Side-chain replacements in a minibinder against the ubiquitin-like domain of FUBI-eS30

The surface covered by the binder was a face of strands and adjoining loops, with a small nonpolar patch bordered by charged side chains. It belonged to the target, the ubiquitin-like domain of the rabbit (Oryctolagus cuniculus) FUBI-ribosomal protein eS30 fusion protein. All structures and outcomes were computed, and none was confirmed by experiment.

Target sequence: MQLFVRAQELHTLEVTGRETVAQIKAHVASLEGIAPEDQVVLLAGTPLEDEATLGQCGVEALSTLEVAGRMLGG

Starting binder, 93 residues: SKARRRRYYAIYANMLVSRALRSPEFASDKGARRVLRRLQKLFRELPRDLRMSPRQRRALARLSRKLIARMKKAGKSPEEIAQFARAFREALA

A model of the two together, with the target as the first chain:
């Protein structure tokens, strides 16, 4: 199924739903350079736990995940 | 953990504030933009672990209330207002 990931850019990912949120963070890190530990992944404004699968979070086809990156330099 | 959740919501709140500053929705509202810039500065000044001092917590609470009040006066959707309000409240929990 297709999933949208909105970080600084909009990305489209092909997923099965068995992926973990941690795996999504790793993919975003490769795309945008934000370390996974500096990311928060959200569905409908709710932060998702790294250990949860997309299926466990209720992610459906064409859902949009938001990725907020920690501001560095503090 | 509760500390991790607070940090997540602080990161999220900062993203919402930064996005709002780039948004045409706030382009003509100088008062709201001033509050948003102060919020952005507050988040930028936090230490790496995003722990807030009592002074910073009070500032966040005060600025968030100002922003929410201005959003309501400007007629922003209840959904958008709730999104910001929740992020600020959880970051302060």
């Amino acid at each position: 199924m297709q999933l949208f990931v909105r970080a600084q850019e909009l990305h489209t990912l092909e997923v099965t739903g068995r992926e973990t949120v941690a795996q999504i963070k790793a993919h975003v890190a490769s795309l945008e350079g934000i370390a996974p530990e500096d990311q928060v992944v959200l569905l409908a404004g709710t932060p998702l736990e790294d250990e949860a699968t997309l299926g466990q979070c209720g992610v459906e086809a064409l859902s949009t995940l938001e990725v907020a990156g920690r501001m560095l330099g503090g | 953990s509760k500390a991790r959740r607070r940090r997540y919501y602080a990161i999220y709140a900062n993203m919402l504030v930064s996005r709002a500053l780039r948004s045409p929705e706030f382009a003509s509202d100088k008062g709201a933009r001033r509050v948003l810039r102060r919020l952005q500065k507050l988040f930028r000044e936090l230490p790496r672990d995003l722990r807030m001092s009592p002074r910073q917590r009070r500032a966040l609470a005060r600025l968030s209330r100002k922003l929410i009040a201005r959003m309501k006066k400007a007629g922003k959707s209840p959904e958008e207002i709730a999104q910001f309000a929740r992020a600020f409240r959880e970051a302060l929990a």

The binder's first helix made most of the starting contacts. Y8 lay against target V40 and P47, Y9 against target P47, and I11 across target V40, A68, G69 and R70. Y12 covered target L42 and G45, and M15 met target A68. R4 formed a salt bridge with target E49, as did R19 with target E66, close to the like-charged target R6. Elsewhere, binder R48 in a loop made a backbone hydrogen bond to target R70, and binder R86 in the fourth helix hydrogen-bonded to target T46. Each step modified the best design so far, termed the reference, and was compared with it.

Step 1 replaced I with A at position 11, and the binder was predicted to bind less strongly. The variant could not be placed reliably on the target. Alanine was probably too short to cover the patch around target V40 and A68 that isoleucine had occupied.

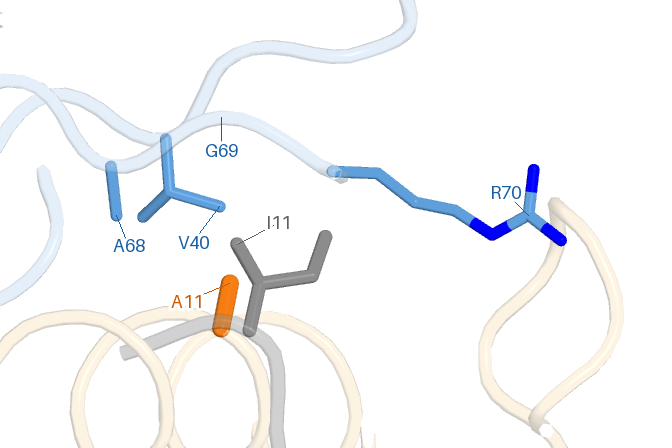
I to A at position 11 beside target V40, A68, G69 and R70, with the old side chain gray, the new one orange and target residues blue. These views use one predicted model apiece and draw its polar contacts as dashes; the text follows the consensus of the predictions, so the two can differ.

Step 2 combined Y to H at position 9, L to Q at position 46 and R to L at position 86, and likely lost to the reference on predicted binding. Its pose was uncertain. Y9 and R86 had engaged target P47 and T46, whereas L46 had no steady partner, but the loss could not be assigned to one replacement.

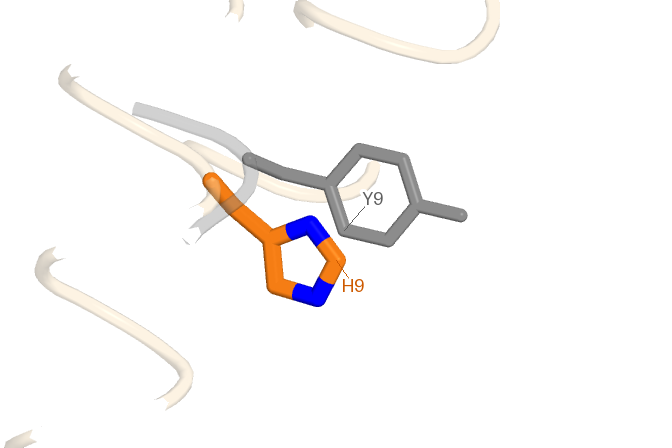
Y to H at position 9, with the earlier binder superimposed on the new pose.

In step 3, Y to M at position 9, M to W at position 15 and R to W at position 48 weakened the modelled interaction. The original residues had met target P47, A68 and R70, respectively. No dependable pose emerged to show whether the bulky tryptophans or the missing tyrosine mattered more.

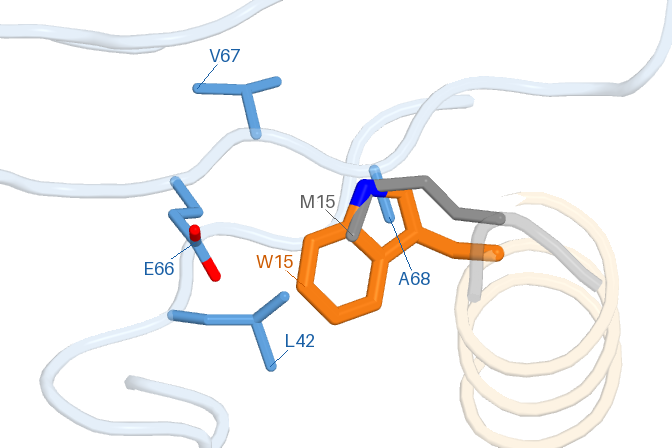
M to W at position 15, with target L42, E66, V67 and A68.

With Y to L at position 9 in step 4, the predicted interaction suffered. The new contacts were unresolved, but aromatic rings often stack well on proline, and leucine may have been a poorer partner for target P47.

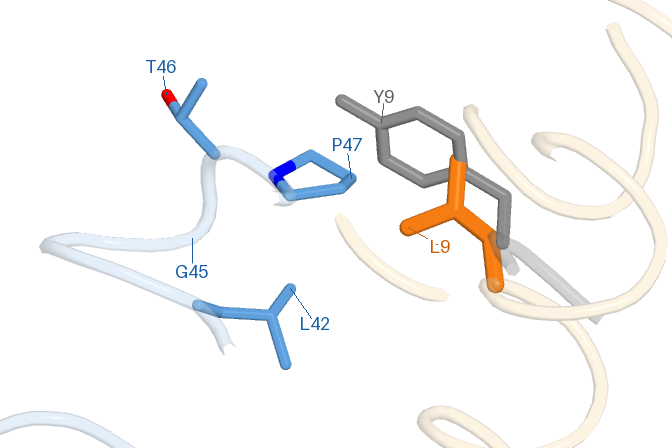
Y to L at position 9, with target L42, G45, T46 and P47.

After I to Y at position 11 and Q to V at position 40 in step 5, the binder was expected to bind about as strongly as before. A large ring replaced a central nonpolar contact, while binder Q40 had made no steady contact. Because the pose was uncertain, the tie was weak evidence that tyrosine fitted, and neither replacement was kept.

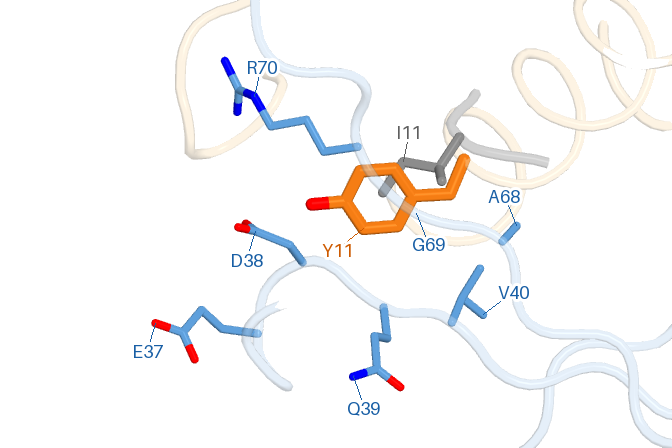
I to Y at position 11, with target E37 to V40 and A68 to R70.

Step 6 brought together Y to L at position 8, Y to S at position 12 and D to E at position 49, and likely lost on computed binding. Rings that had covered target V40, P47, L42 and G45 were removed, while binder D49 had lacked a steady partner. Reduced packing was plausible, although no trustworthy pose confirmed it.

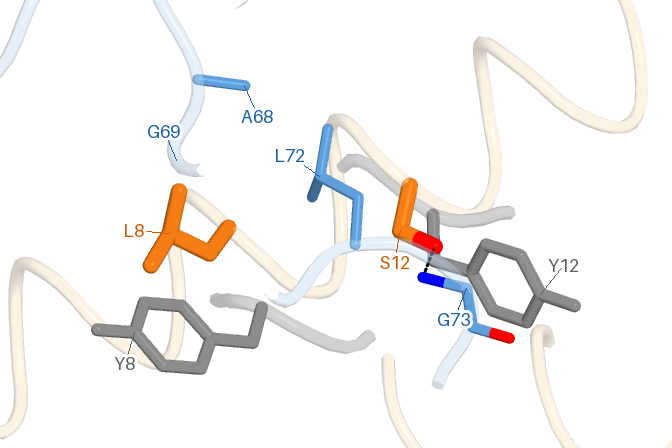
Y to L at position 8 and Y to S at position 12, with the earlier binder superimposed on the new pose and target A68, G69, L72 and G73 drawn.

In step 7, Y to D at position 8, M to Y at position 15 and E to G at position 45 strengthened the predicted interaction. Y15 kept the methionine's contact with target A68 and also packed against and hydrogen-bonded to target E66, as suits a ring bearing a hydroxyl. D8 still touched target V40, binder G45 had no steady partner, and the R4 salt bridge moved from target E49 to D50. Y15 was a plausible contributor but was not isolated here. All three replacements entered the reference.

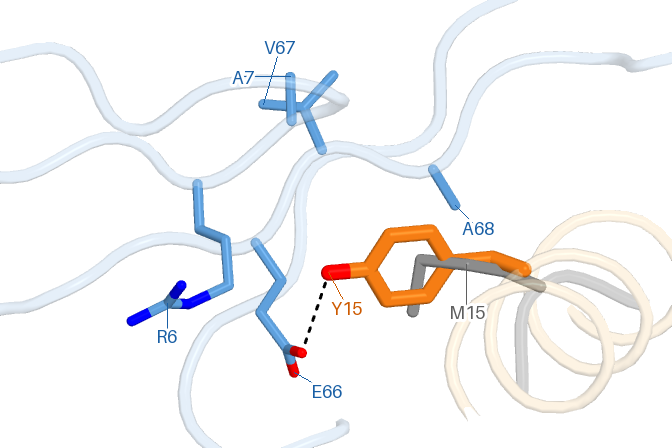
M to Y at position 15, with target R6, A7, E66, V67 and A68.

With D to L at position 8, F to M at position 43 and R to M at position 44 in step 8, the modelled interaction suffered greatly, and the pose became uncertain. Only D8 had steadily touched the target, at V40. The other replacements might have disturbed the binder's second helix, but the contacts did not settle the cause.

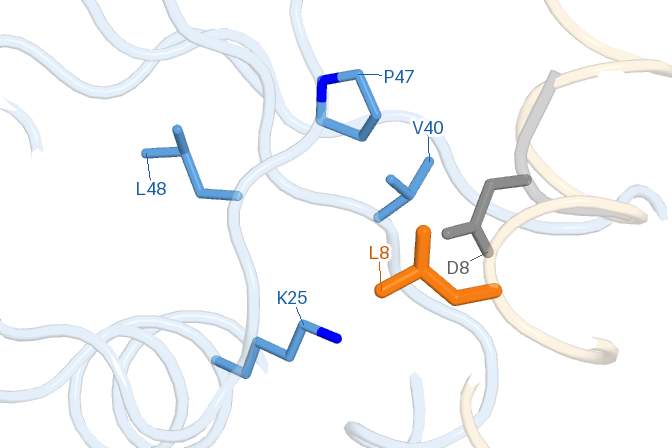
D to L at position 8, with target K25, V40, P47 and L48.

Given N to Q at position 14 and Y to W at position 15 in step 9, the binder was predicted to bind less strongly. N14 had only grazed target M71, whereas Q14 hydrogen-bonded to target R70. W15 spread over target A7, E66, V67 and A68 but lacked the tyrosine's hydrogen bond. Binder R4 lost its salt bridge and R48 its backbone bond, so the added packing and new bonds elsewhere apparently did not compensate.

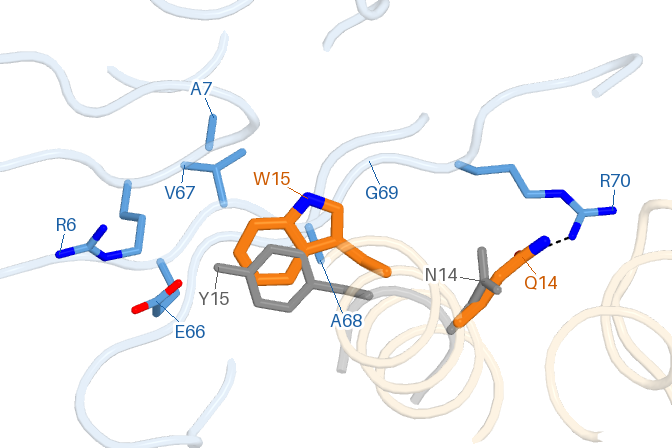
N to Q at position 14 and Y to W at position 15, with target R6, A7 and E66 to R70.

Step 10 paired R to H at position 70 with Q to K at position 83, and likely won on predicted binding. Binder position 70 had no steady contact before or after, and position 83 only brushed target E66, where a positive charge may have helped. Binder Y12 gained packing on target E66, while R19 packed on target R6 and Y15 hydrogen-bonded to that residue's backbone. The benefit may thus have been indirect. Both replacements were carried forward.

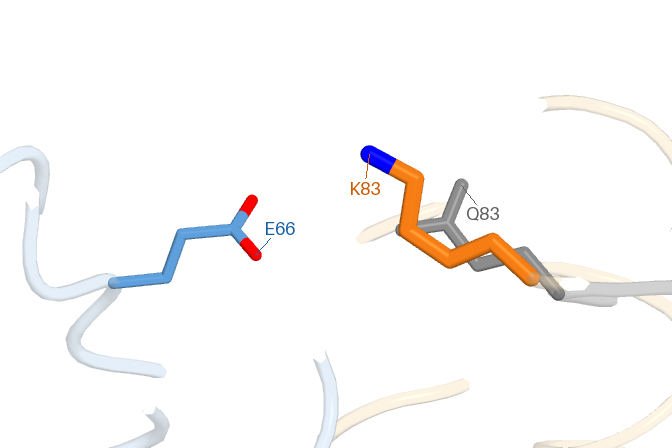
Q to K at position 83, with target E66.

In step 11, I to M at position 11 strengthened the computed interaction. Isoleucine in the reference touched target V40, A68 and R70, and methionine extended this to target Q39 and G69. Binder Y15 also reached target V67, although binder R7 lost a hydrogen bond to the target E37 backbone. The longer, unbranched side chain probably followed the surface more closely, and it was retained.

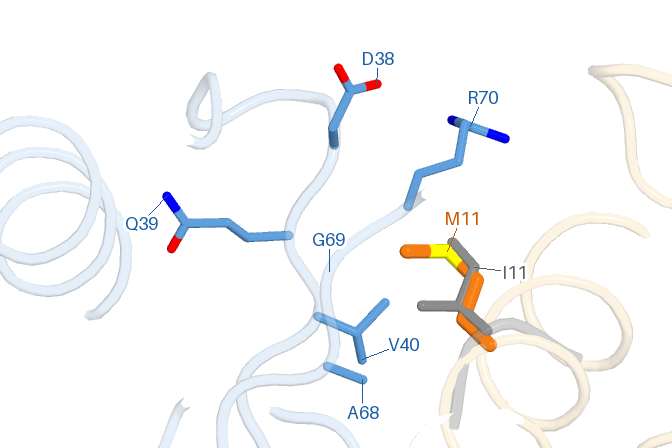
I to M at position 11, with target D38 to V40 and A68 to R70.

With M to Q at position 11, Y to I at position 15 and R to Y at position 48 in step 12, the predicted interaction suffered severely. No reliable placement was found. The variant made a central nonpolar contact polar, removed the ring bonded to target R6 and altered the loop beside target R70, and these effects could not be separated.

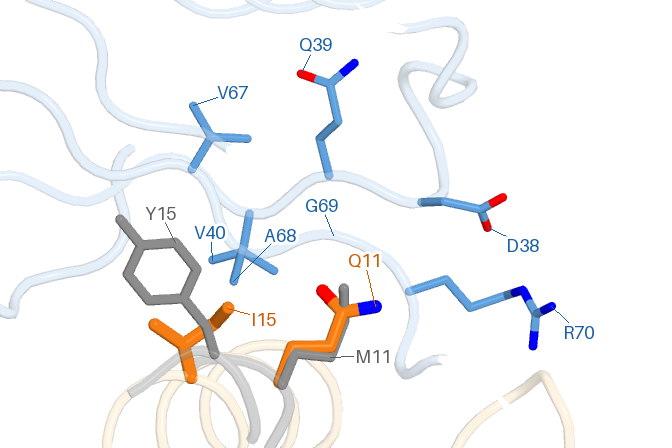
M to Q at position 11 and Y to I at position 15, with target D38 to V40 and V67 to R70.

After R to Q at position 48 in step 13, the binder was expected to bind about as strongly as the reference. The backbone hydrogen bond to target R70 survived, suggesting that it did not need arginine on the binder. New contacts from binder N14, S18 and Q40 to target G73 brought no clear advantage, and R48 stayed.

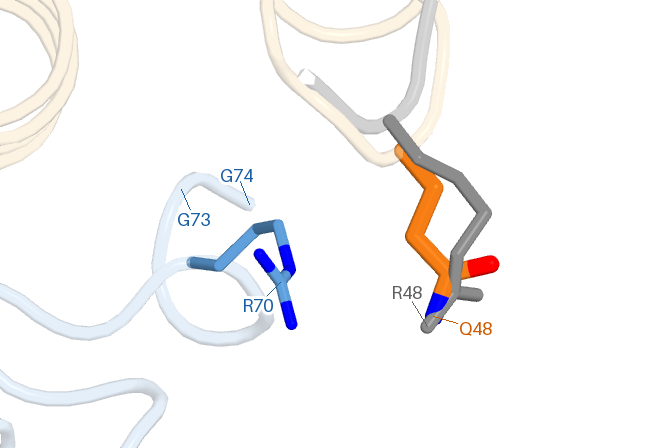
R to Q at position 48, with target R70, G73 and G74.

Step 14 combined D to E at position 8, L to N at position 50 and K to R at position 83, and likely tied on modelled binding. E8 lay against target V40 and P47, as D8 did in the reference. R83 preserved the salt bridge that K83 by then made with target E66 and also touched target A44, while N50 gave up a glancing contact with target R70. Conserved charges may have explained the tie, and the reference was unchanged.

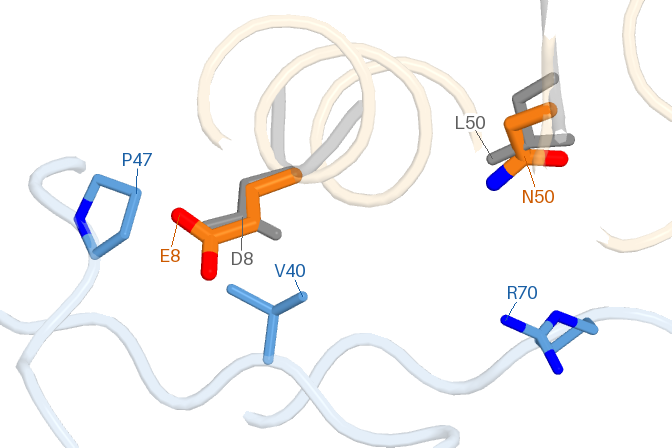
D to E at position 8 and L to N at position 50, with target V40, P47 and R70.

In step 15, D to N at position 8, M to I at position 11 and A to N at position 74 greatly weakened the predicted interaction. N8 lost contact with target P47, and I11 with target Q39 and G69. Binder Y15 no longer bonded to target R6, nor did Y12 pack on target E66. Binder position 74 had no steady partner in either form, which pointed toward a poorer fit of the first helix.

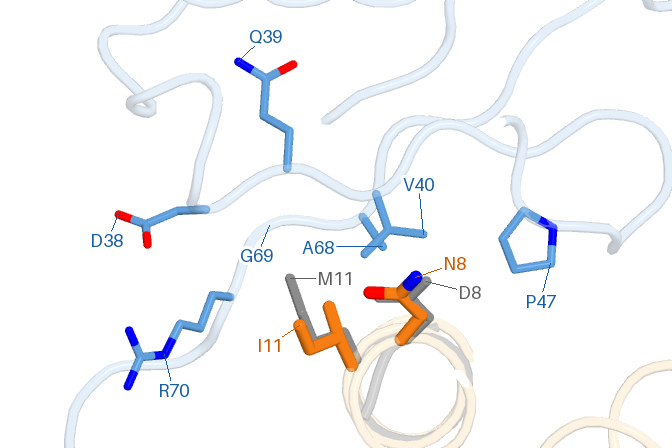
D to N at position 8 and M to I at position 11, with target Q39, V40, P47 and A68 to R70.

With M to Q at position 11 and Y to F at position 12 in view as a separate question, position 15 was examined first.

Step 16 introduced Y to M at position 15 alone, and the computed interaction suffered. Methionine still met target E66 and A68 but lost target A7, V67 and the hydrogen bond to the R6 backbone. Binder Y12 also parted from target E66, and M11 from target R70. This single reversal supported a role for the tyrosine, perhaps partly in seating its neighbors.

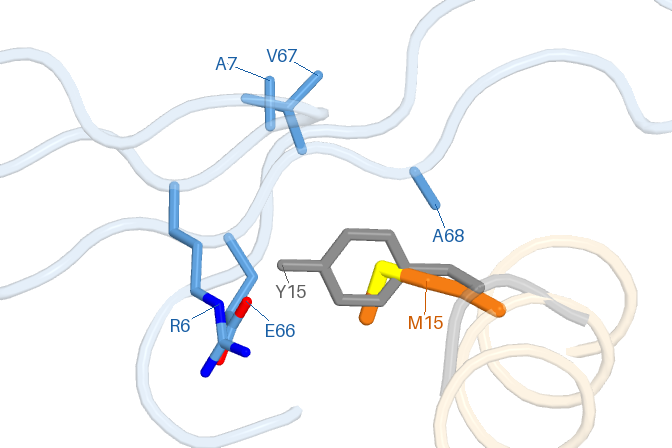
Y to M at position 15, with target R6, A7, E66, V67 and A68.

Given M to Q at position 11 and Y to F at position 12 in step 17, the binder was predicted to bind less strongly. Q11 kept most of the packing and hydrogen-bonded to the backbone of target D38 and A68. F12 packed as tyrosine had but could not bond to target E66. The missing hydroxyl, the cost of burying an amide, or both may have outweighed the new bonds.

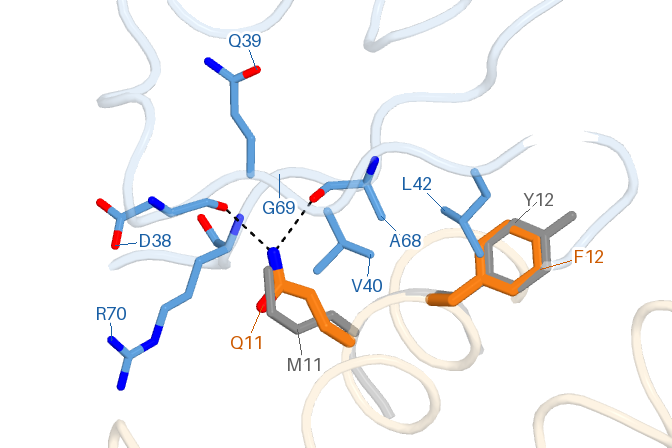
M to Q at position 11 and Y to F at position 12, with target D38 to V40, L42 and A68 to R70.

Step 18 paired D to N at position 8 with M to I at position 11, and likely lost heavily on predicted binding. Their contacts with target P47, Q39 and G69 disappeared again, so the replacement at position 74 in step 15 was not needed for a large loss. The drop seemed greater than simply undoing step 11, hinting that the charge of D8 mattered, although asparagine was never tested alone.

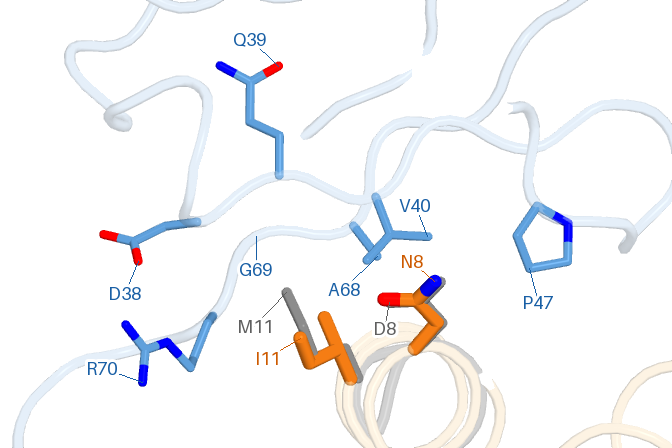
D to N at position 8 and M to I at position 11, with target D38 to V40, P47 and A68 to R70.

In step 19, R to E at position 19 sharply weakened the modelled interaction. R19 had packed against target R6 despite their like charges and formed a salt bridge with target E66. E19 paired with target R6 instead, while binder D8 lost target P47 and M11 lost target Q39. Relieving one repulsion probably created another with target E66 and sacrificed a more useful bridge.

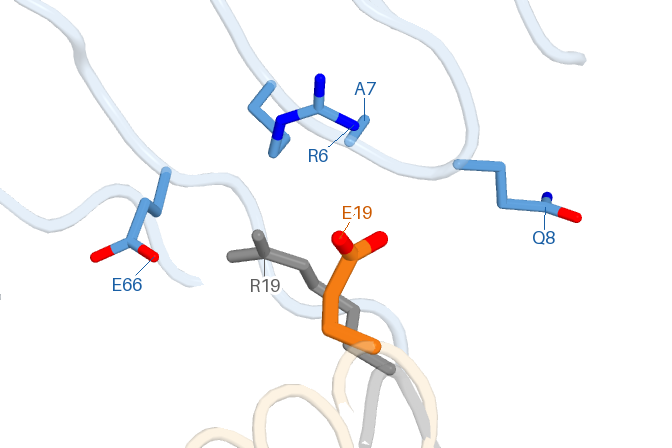
R to E at position 19, with target R6, A7, Q8 and E66.

The best design was that of step 11, which was predicted to bind far better than the start. It carried Y to D at position 8, I to M at position 11, M to Y at position 15, E to G at position 45, R to H at position 70 and Q to K at position 83, and its interface was modelled with confidence.

Final binder: SKARRRRDYAMYANYLVSRALRSPEFASDKGARRVLRRLQKLFRGLPRDLRMSPRQRRALARLSRKLIAHMKKAGKSPEEIAKFARAFREALA

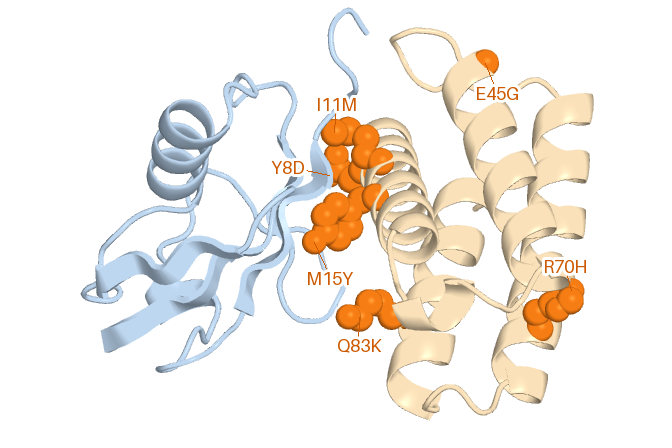
The final complex, with the target pale blue, the binder pale orange and side chains that differ from the start as orange spheres.

Overall, the predictions favored a helix laid across the target's strands, with binder positions 8, 9, 11, 12, 15 and 19 carrying the interface. Single replacements supported tyrosine at 9 against target P47, flexible nonpolar methionine at 11 over target V40 and A68, tyrosine at 15 reaching the target R6 backbone, and arginine at 19 paired with target E66. Combined replacements pointed less firmly to an acidic residue at 8, and to tyrosine at 12 and a basic residue at 83, both directed at target E66. Position 48 accepted glutamine with its backbone bond intact. The predictions disfavored shrinking position 11, exchanging the interface tyrosines at 9, 12 and 15, and reversing the charge at 19.